Engineer: The target is a DUF3889 domain-containing protein from Bacillaceae: MKKLLLCLTLTFISFTNLAWFSPAHAVESREPAYAKWGKLAMQKTKEKYPKAAIYDYLHVKREQQGNMSKETFKLWLNENNQKFTVIVSIEFNTSSEAVSKISFKEE

The starting binder is an antibody Fv: VH: EVQLVESGAEVKKPGSSVKVSCKASGGTFSNLDVSWVRQAPGQGLEWMGRINRILGTTRYAQKFQGRVTITADESTSTAYMELSSLRSEDTAVYYCARGPQDTSVGYMGYWGQGTTVTVSS VL: QSALTQPASVSGSLGQSVTISCTGTSSDIGYYGRVSWYQQHPGKAPNLMIYDTNRASGVSNRFSGSKSGNTASLTISGLQAEDEADYYCSSLTSDRLVVFGGGTKLTVL

Co-folded model of the target and the binder:
């Protein structure tokens, strides 16, 4: 009974809430999902290779299997004049965006 | 939608430098890179280089290596392209571009309006 | 001069289809397979039509891209008057530079 009344009031408020929620003609300005993961890949790579400089990158692909997504990046590193590449994979739940695994593979 | 607004047209003398700005506004940014592409009158598109906005790393086409400097200021959402030692053949429209949403390096999905640079004596 | 070779011009009648080719070396076009196509009307900035084989947002399904080996193709079906423009292919090179084709002028008859 009280939950039903609460749902009815929320629905009624939702209909009028377009005026109430719009203190903001706020333009949603946020980075795309891929850019978020690219930044995370760079951050985690700096943590794993603190003496290396990242000098280039490439987003390889995004894959989805069921409710899981995987972003794959290639990063070019230089550590003490030794250049190498690292494949960084970020696996996460597609809807929640909770990260389940970050893996590194040197080439 | 992302909009890229470039600085106004410029007339330059040979041997001088030009610095074109590109301010991003609105929408979401889909790419970490800003590219610069030019087009001389009646000619095709010519890629000059790019910058990664977060890393600050750059890649330049060999033709422009040593004359072009691309920078970015994330606090103002503005990228810059500076071309030095100008010659008459540098007369062109200069475009900035960013990648489309959900993609990476090598694609140019959002373009500025172009900045005309005229090099004449 | 251009790293990628396109025909200088192509033409087709209203309602017909045309295909524009783009060919380069394996290092210029075949390595990453990242080819994109741009439409440019006179006096306007280029507009991304195809990246890899995907249509850019808002681009008609009359436009499609394909690639095989070191050749990419843009196909425009159901030609309309507004399709008359210059078309450029572009690719990410093995050195992670970008190269353009010389451009193709499409005339709609």

Where do they meet?

Analyst: The heavy chain reaches the target's loop around R30 to P32, helical residues Y34, K39 and M42, and a strand from I54 to H59. The light chain meets that strand and target W76. Numbering is sequential along each chain, with no antibody scheme. Every structure and outcome here is computed, and none is measured.

Engineer: What does heavy T28→S with light R34→Y do?

Analyst: It scores below the start, which remains the incumbent. Heavy T28 rests against target R30 and E31 and hydrogen-bonds to the R30 backbone, while light R34 touches target L58 and bonds to the H59 backbone. The variant has no reliable pose, and neither mutation can be blamed alone.

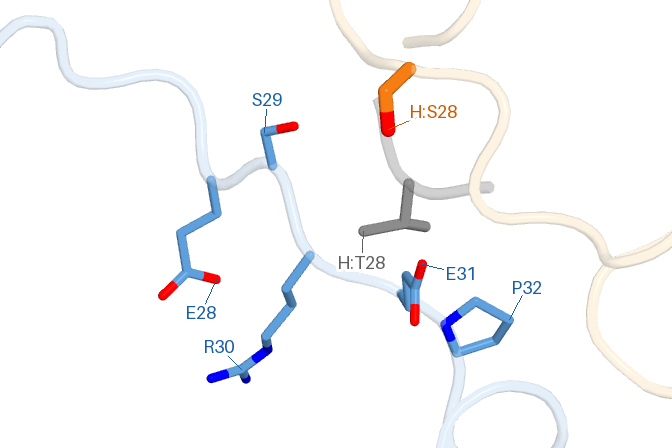
Heavy T28→S is overlaid on the earlier pose near target R30 and E31, with the old side chain gray, the new one orange and target residues blue. These views use one predicted model apiece and draw its polar contacts as dashes; a bond that most other predictions lack is treated as absent in the text.

Engineer: And heavy T57→Y with light R96→F?

Analyst: That scores far below the incumbent. Heavy T57 lies against target Y55, and light R96 touches target W76 and forms a salt bridge with D56. Phenylalanine offers that carboxylate no polar partner, a plausible cost, but the variant's placement is uncertain.

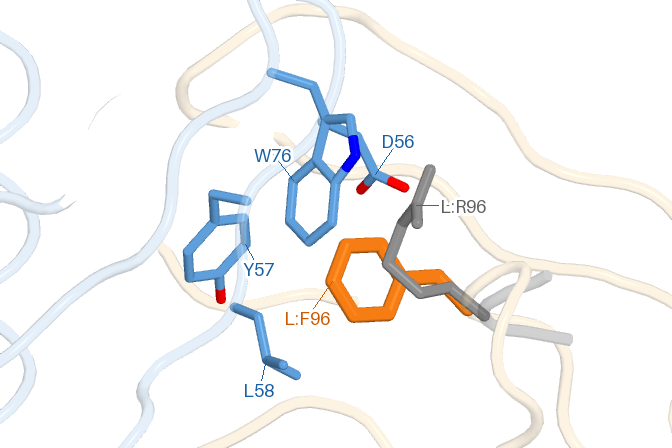
Light R96→F is overlaid on the earlier pose near target D56 and W76.

Engineer: How about heavy N52→W alone?

Analyst: The step scores below the incumbent. The asparagine sits against target Y57. Tryptophan may be too bulky there, though there is no dependable pose to confirm it.

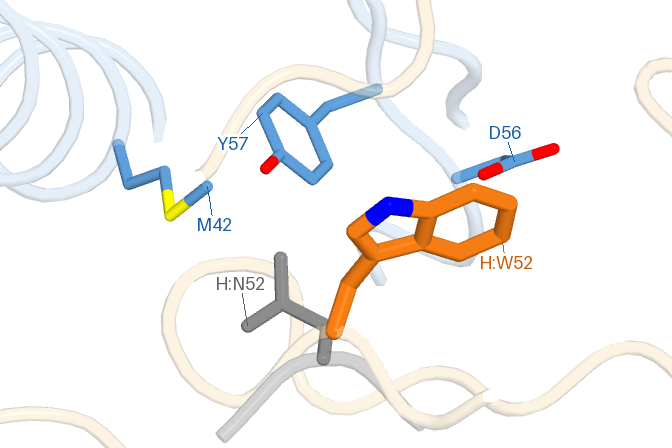
Heavy N52→W is overlaid on the earlier pose beside target M42, D56 and Y57.

Engineer: What comes of heavy D102→P with heavy S104→G?

Analyst: They score about level with the incumbent, which stays. Heavy D102 only grazes target P32 and Y34, and proline makes no lasting contact. Glycine gives up the serine's hydrogen bond to the target H59 backbone. The pose shifts and heavy D33 stops packing against target Y57, so the contacts don't explain the tie.

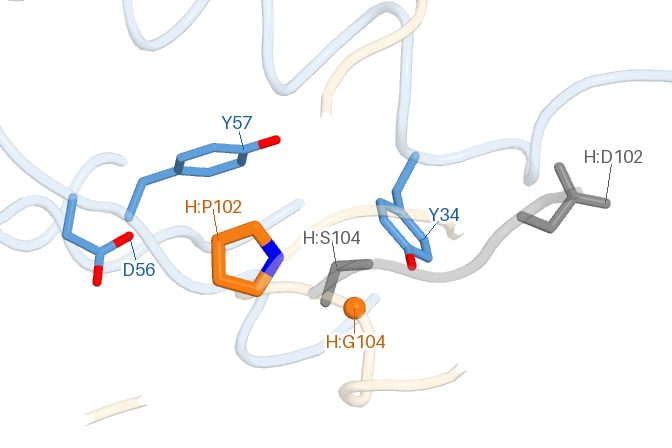
Heavy D102→P and S104→G appear near target Y34, D56 and Y57, with the old binder laid onto the new pose.

Engineer: And heavy F29→V?

Analyst: It also scores about level and isn't kept. The phenylalanine merely brushes target R30 and P32, and valine has no consistent contact. The pose moves, but the ring seems to contribute little.

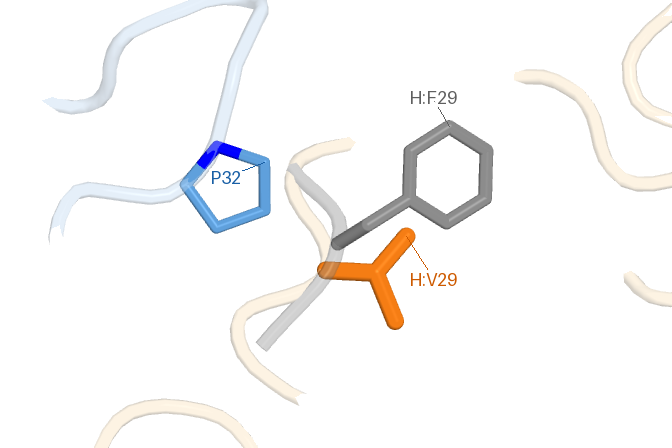
Heavy F29→V appears near target P32, with the old binder laid onto the new pose.

Engineer: What about heavy T57→E with heavy R59→K?

Analyst: The pair scores below the incumbent, where heavy T57 touches target Y55 and heavy R59 forms a salt bridge with target D56. A glutamate near that aspartate could be repelled, and lysine may pair differently. Without a trustworthy pose, both are guesses.

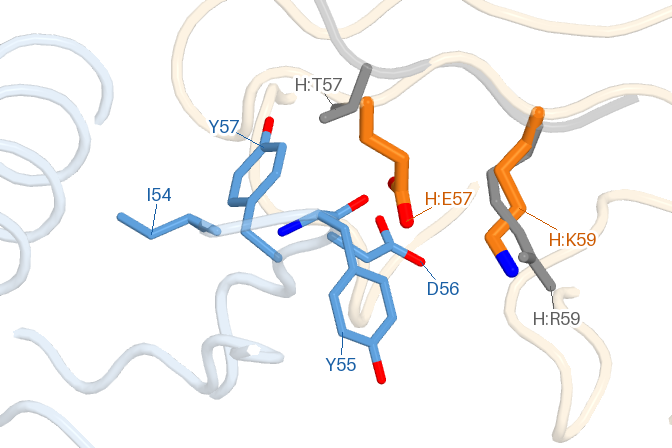
Heavy T57→E and R59→K are overlaid on the earlier pose near target Y55 and D56.

Engineer: How do heavy L32→Y and heavy V105→N fare?

Analyst: They score far above the incumbent, and both are carried forward. Heavy L32 lies against target M42 and Y57; in the shifted pose, tyrosine instead meets target E31 and P32 and hydrogen-bonds to the R30 backbone. Heavy V105 touches target Y57, whereas asparagine bonds to that residue's backbone and rests on L58.

Heavy N31 also gains contacts with target E31, P32 and A35, while some others go, including heavy R59's salt bridge. Pairing exposed backbone with polar side chains probably helps, but the credit can't be divided.

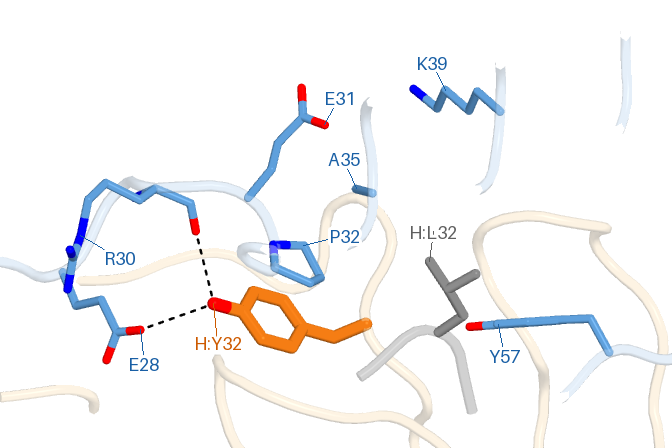
Heavy L32→Y is shown with target R30, E31, P32 and Y57.

Engineer: From there, what does heavy Y32→H do?

Analyst: It scores below the new incumbent. Histidine keeps the bond to the target R30 backbone and the contact with P32, but loses E31. Heavy T57 also loses its bond to the target Y55 backbone. Tyrosine's larger ring seems to supply packing that matters beyond the hydrogen bond.

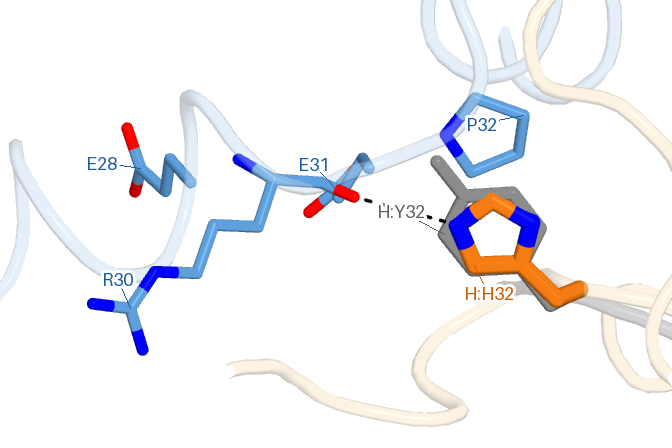
Heavy Y32→H is shown beside target R30, E31 and P32.

Engineer: And heavy N52→V with heavy S104→F?

Analyst: This step scores far below the incumbent. Valine loses the asparagine's contact with target Y57. Heavy S104 touches target Y34, whereas phenylalanine spreads across target D56, Y57, L58 and W76. The pose shifts, and heavy N31 and Y32 both come off target P32, so the added strand packing may come at the loop's expense.

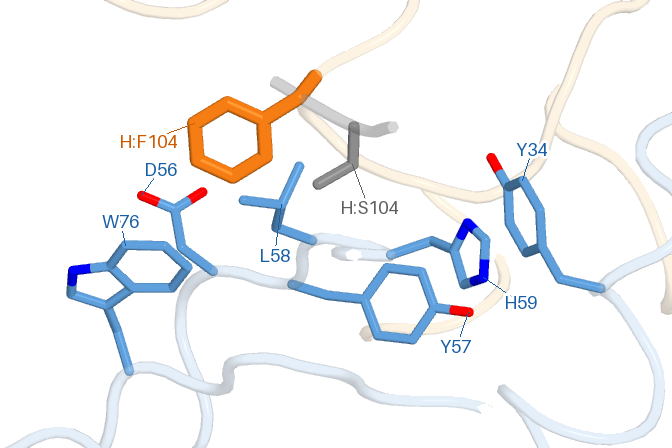
Heavy S104→F is shown with target Y34, D56, Y57, L58 and W76.

Engineer: What happens with heavy Y32→M and light Y32→L?

Analyst: Together they score below the incumbent. Methionine keeps the heavy tyrosine's packing against target E31 and P32 but lacks its bond to the R30 backbone. Leucine keeps the light tyrosine's contact with target L58 but loses W76. New hydrogen bonds elsewhere, including heavy Q101 to the target R30 backbone, apparently don't compensate.

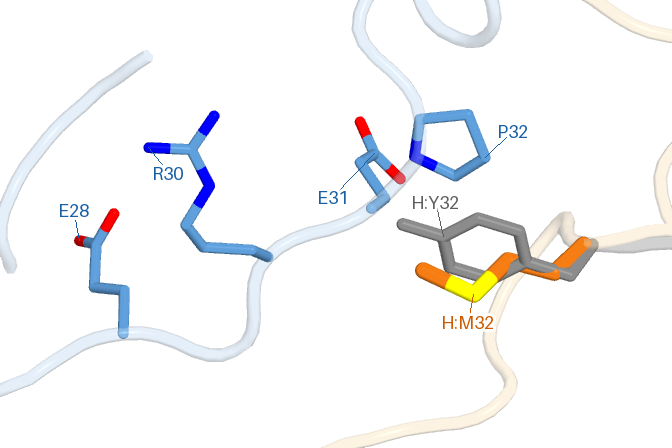
Heavy Y32→M is shown beside target R30, E31 and P32.

Engineer: How about heavy S104→T with heavy N105→Q?

Analyst: That scores far below the incumbent. Heavy S104 touches target Y34, and heavy N105 bonds to the target Y57 backbone. Each mutation adds just one carbon, which could upset a close polar fit, but the variant can't be placed with confidence.

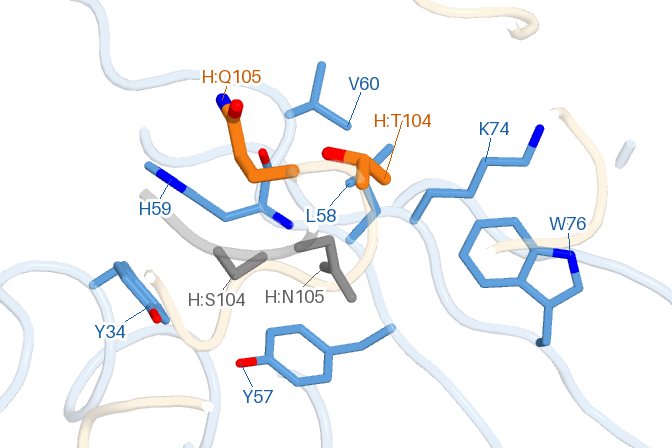
Heavy N105→Q and S104→T are overlaid on the earlier pose near target Y34, Y57, L58 and H59.

Engineer: And heavy P100→M with heavy Q101→F?

Analyst: They score far below the incumbent too. Heavy P100 only skims target Y34, but heavy Q101 rests on target P32 and hydrogen-bonds to the backbone at E31 and A33. Phenylalanine can't make the side-chain bond to E31. That may contribute, though no reliable pose shows it, and removing proline could also loosen the binder's loop.

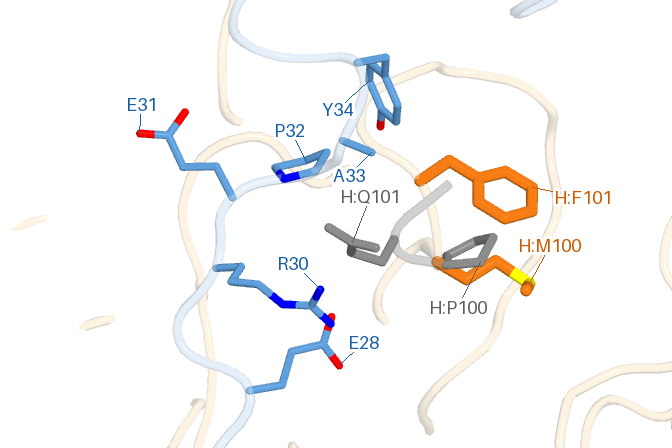
Heavy Q101→F and P100→M are overlaid on the earlier pose near target E31, P32, A33 and Y34.

Engineer: What do heavy L55→W and heavy R98→N give?

Analyst: A design that scores far below the incumbent. Heavy L55 nestles among target M42, I54, D56 and Y57, while tryptophan reaches only M42. Heavy R98 forms a salt bridge with target E28, and asparagine makes no stable contact. Heavy N31 also trades target E31, A35 and K39 for Y34. Poorer fit, lost charge or both could be responsible.

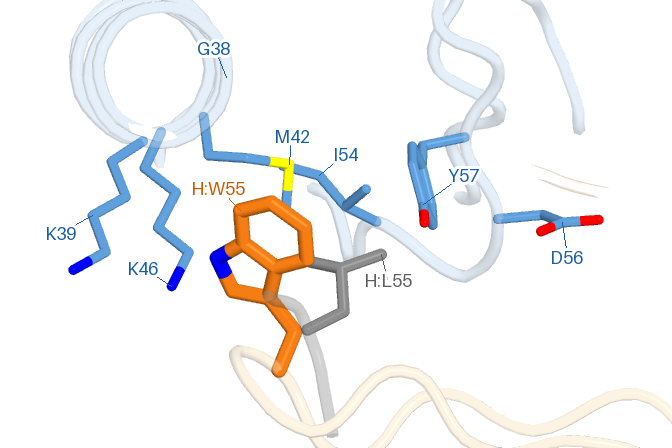
Heavy L55→W is shown with target M42, I54, D56 and Y57.

Engineer: What about heavy G26→M with heavy I54→M?

Analyst: The pair scores above the incumbent, and both mutations are kept. Heavy G26 grazes target V27 and E28, and its replacement has no steady partner. At heavy 54, methionine keeps the isoleucine's contacts with target A35, M42 and Y57, gives up Y34 and adds G38 and K39. A flexible, unbranched chain lying along the helix is the likelier cause, though it isn't tested alone.

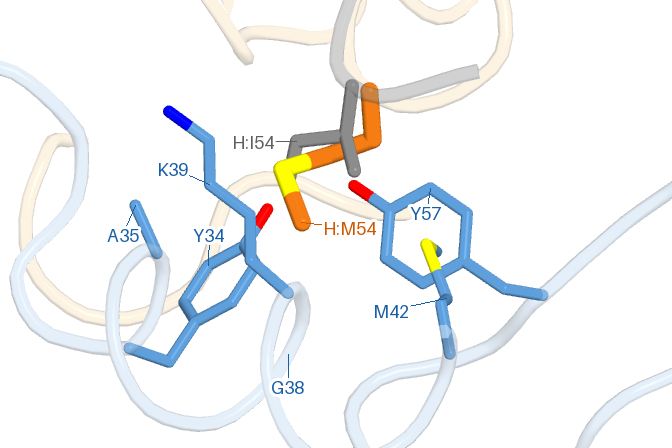
Heavy I54→M is shown with target A35, G38, K39, M42 and Y57.

Engineer: And light R96→N alone?

Analyst: It scores above the incumbent and takes its place. Asparagine keeps the contact with target W76 and replaces the arginine's salt bridge with hydrogen bonds to target D56 and the Y57 backbone. Heavy R59 regains its salt bridge to target D56, and heavy D33 bonds to target Y57, although heavy 103 to 105 lose some contacts. With heavy-chain arginine supplying the charge, a short amide may suit this spot better.

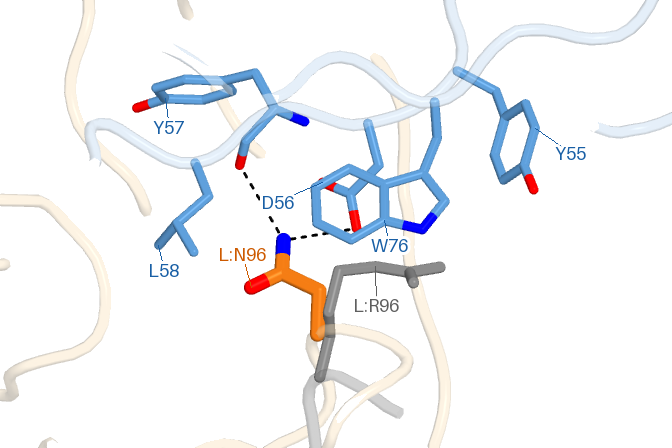
Light R96→N is shown with target D56, Y57 and W76.

Engineer: How do heavy Y32→I and heavy N105→Y fare?

Analyst: They score far below the incumbent. Isoleucine keeps only target P32, losing E31 and the bond to the R30 backbone. Tyrosine at heavy 105 still bonds to the target Y57 backbone, but loses the asparagine's bond to the H59 backbone and its contact with Y34. Heavy Q101's bond to target A33 goes too. The lost backbone bonds are a likely cost, and either mutation could contribute.

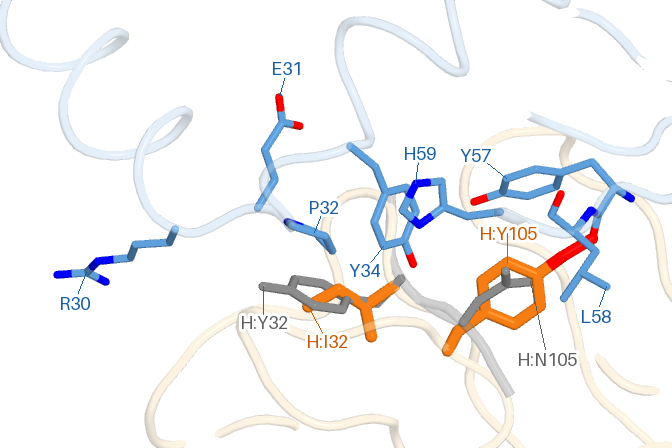
Heavy N105→Y and Y32→I are shown with target R30, P32, Y57 and H59.

Engineer: Which design is best overall?

Analyst: The one carrying heavy G26→M, L32→Y, I54→M and V105→N with light R96→N. It scores far above the start, and its predicted interface is confident: VH: EVQLVESGAEVKKPGSSVKVSCKASMGTFSNYDVSWVRQAPGQGLEWMGRINRMLGTTRYAQKFQGRVTITADESTSTAYMELSSLRSEDTAVYYCARGPQDTSNGYMGYWGQGTTVTVSS VL: QSALTQPASVSGSLGQSVTISCTGTSSDIGYYGRVSWYQQHPGKAPNLMIYDTNRASGVSNRFSGSKSGNTASLTISGLQAEDEADYYCSSLTSDNLVVFGGGTKLTVL

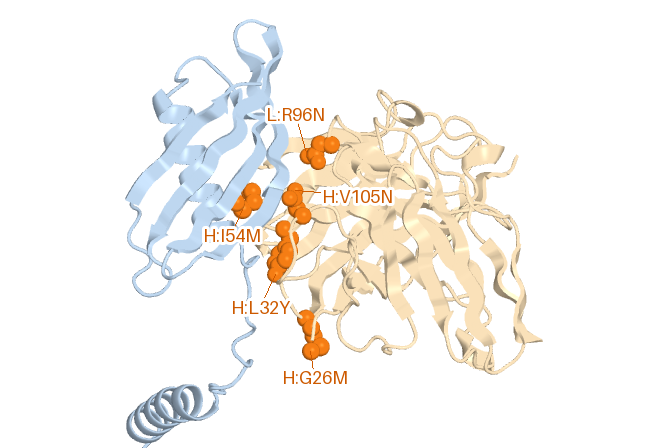
The whole final complex shows the target in pale blue and the binder in pale orange, with side chains that differ from the start as orange spheres.

Engineer: So what does this target want from a binder?

Analyst: The predictions favor hydrogen bonds to its exposed backbone. On the target's loop from R30 to A33, that means tyrosine at heavy 32 and glutamine at heavy 101. Along its strand at Y57 and H59, it means short polar side chains: asparagine at heavy 105 and light 96, with serine at heavy 104.

They also favor aliphatic packing around target M42 from heavy M54 and L55, and polar partners for target D56, here heavy R50 and R59 plus light N96. They disfavor tryptophan at heavy 52 and smaller replacements for the tyrosine at heavy 32. Aromatic rings at heavy 55, 101, 104 and 105 or light 96 also look best avoided, though that evidence comes only from paired mutations.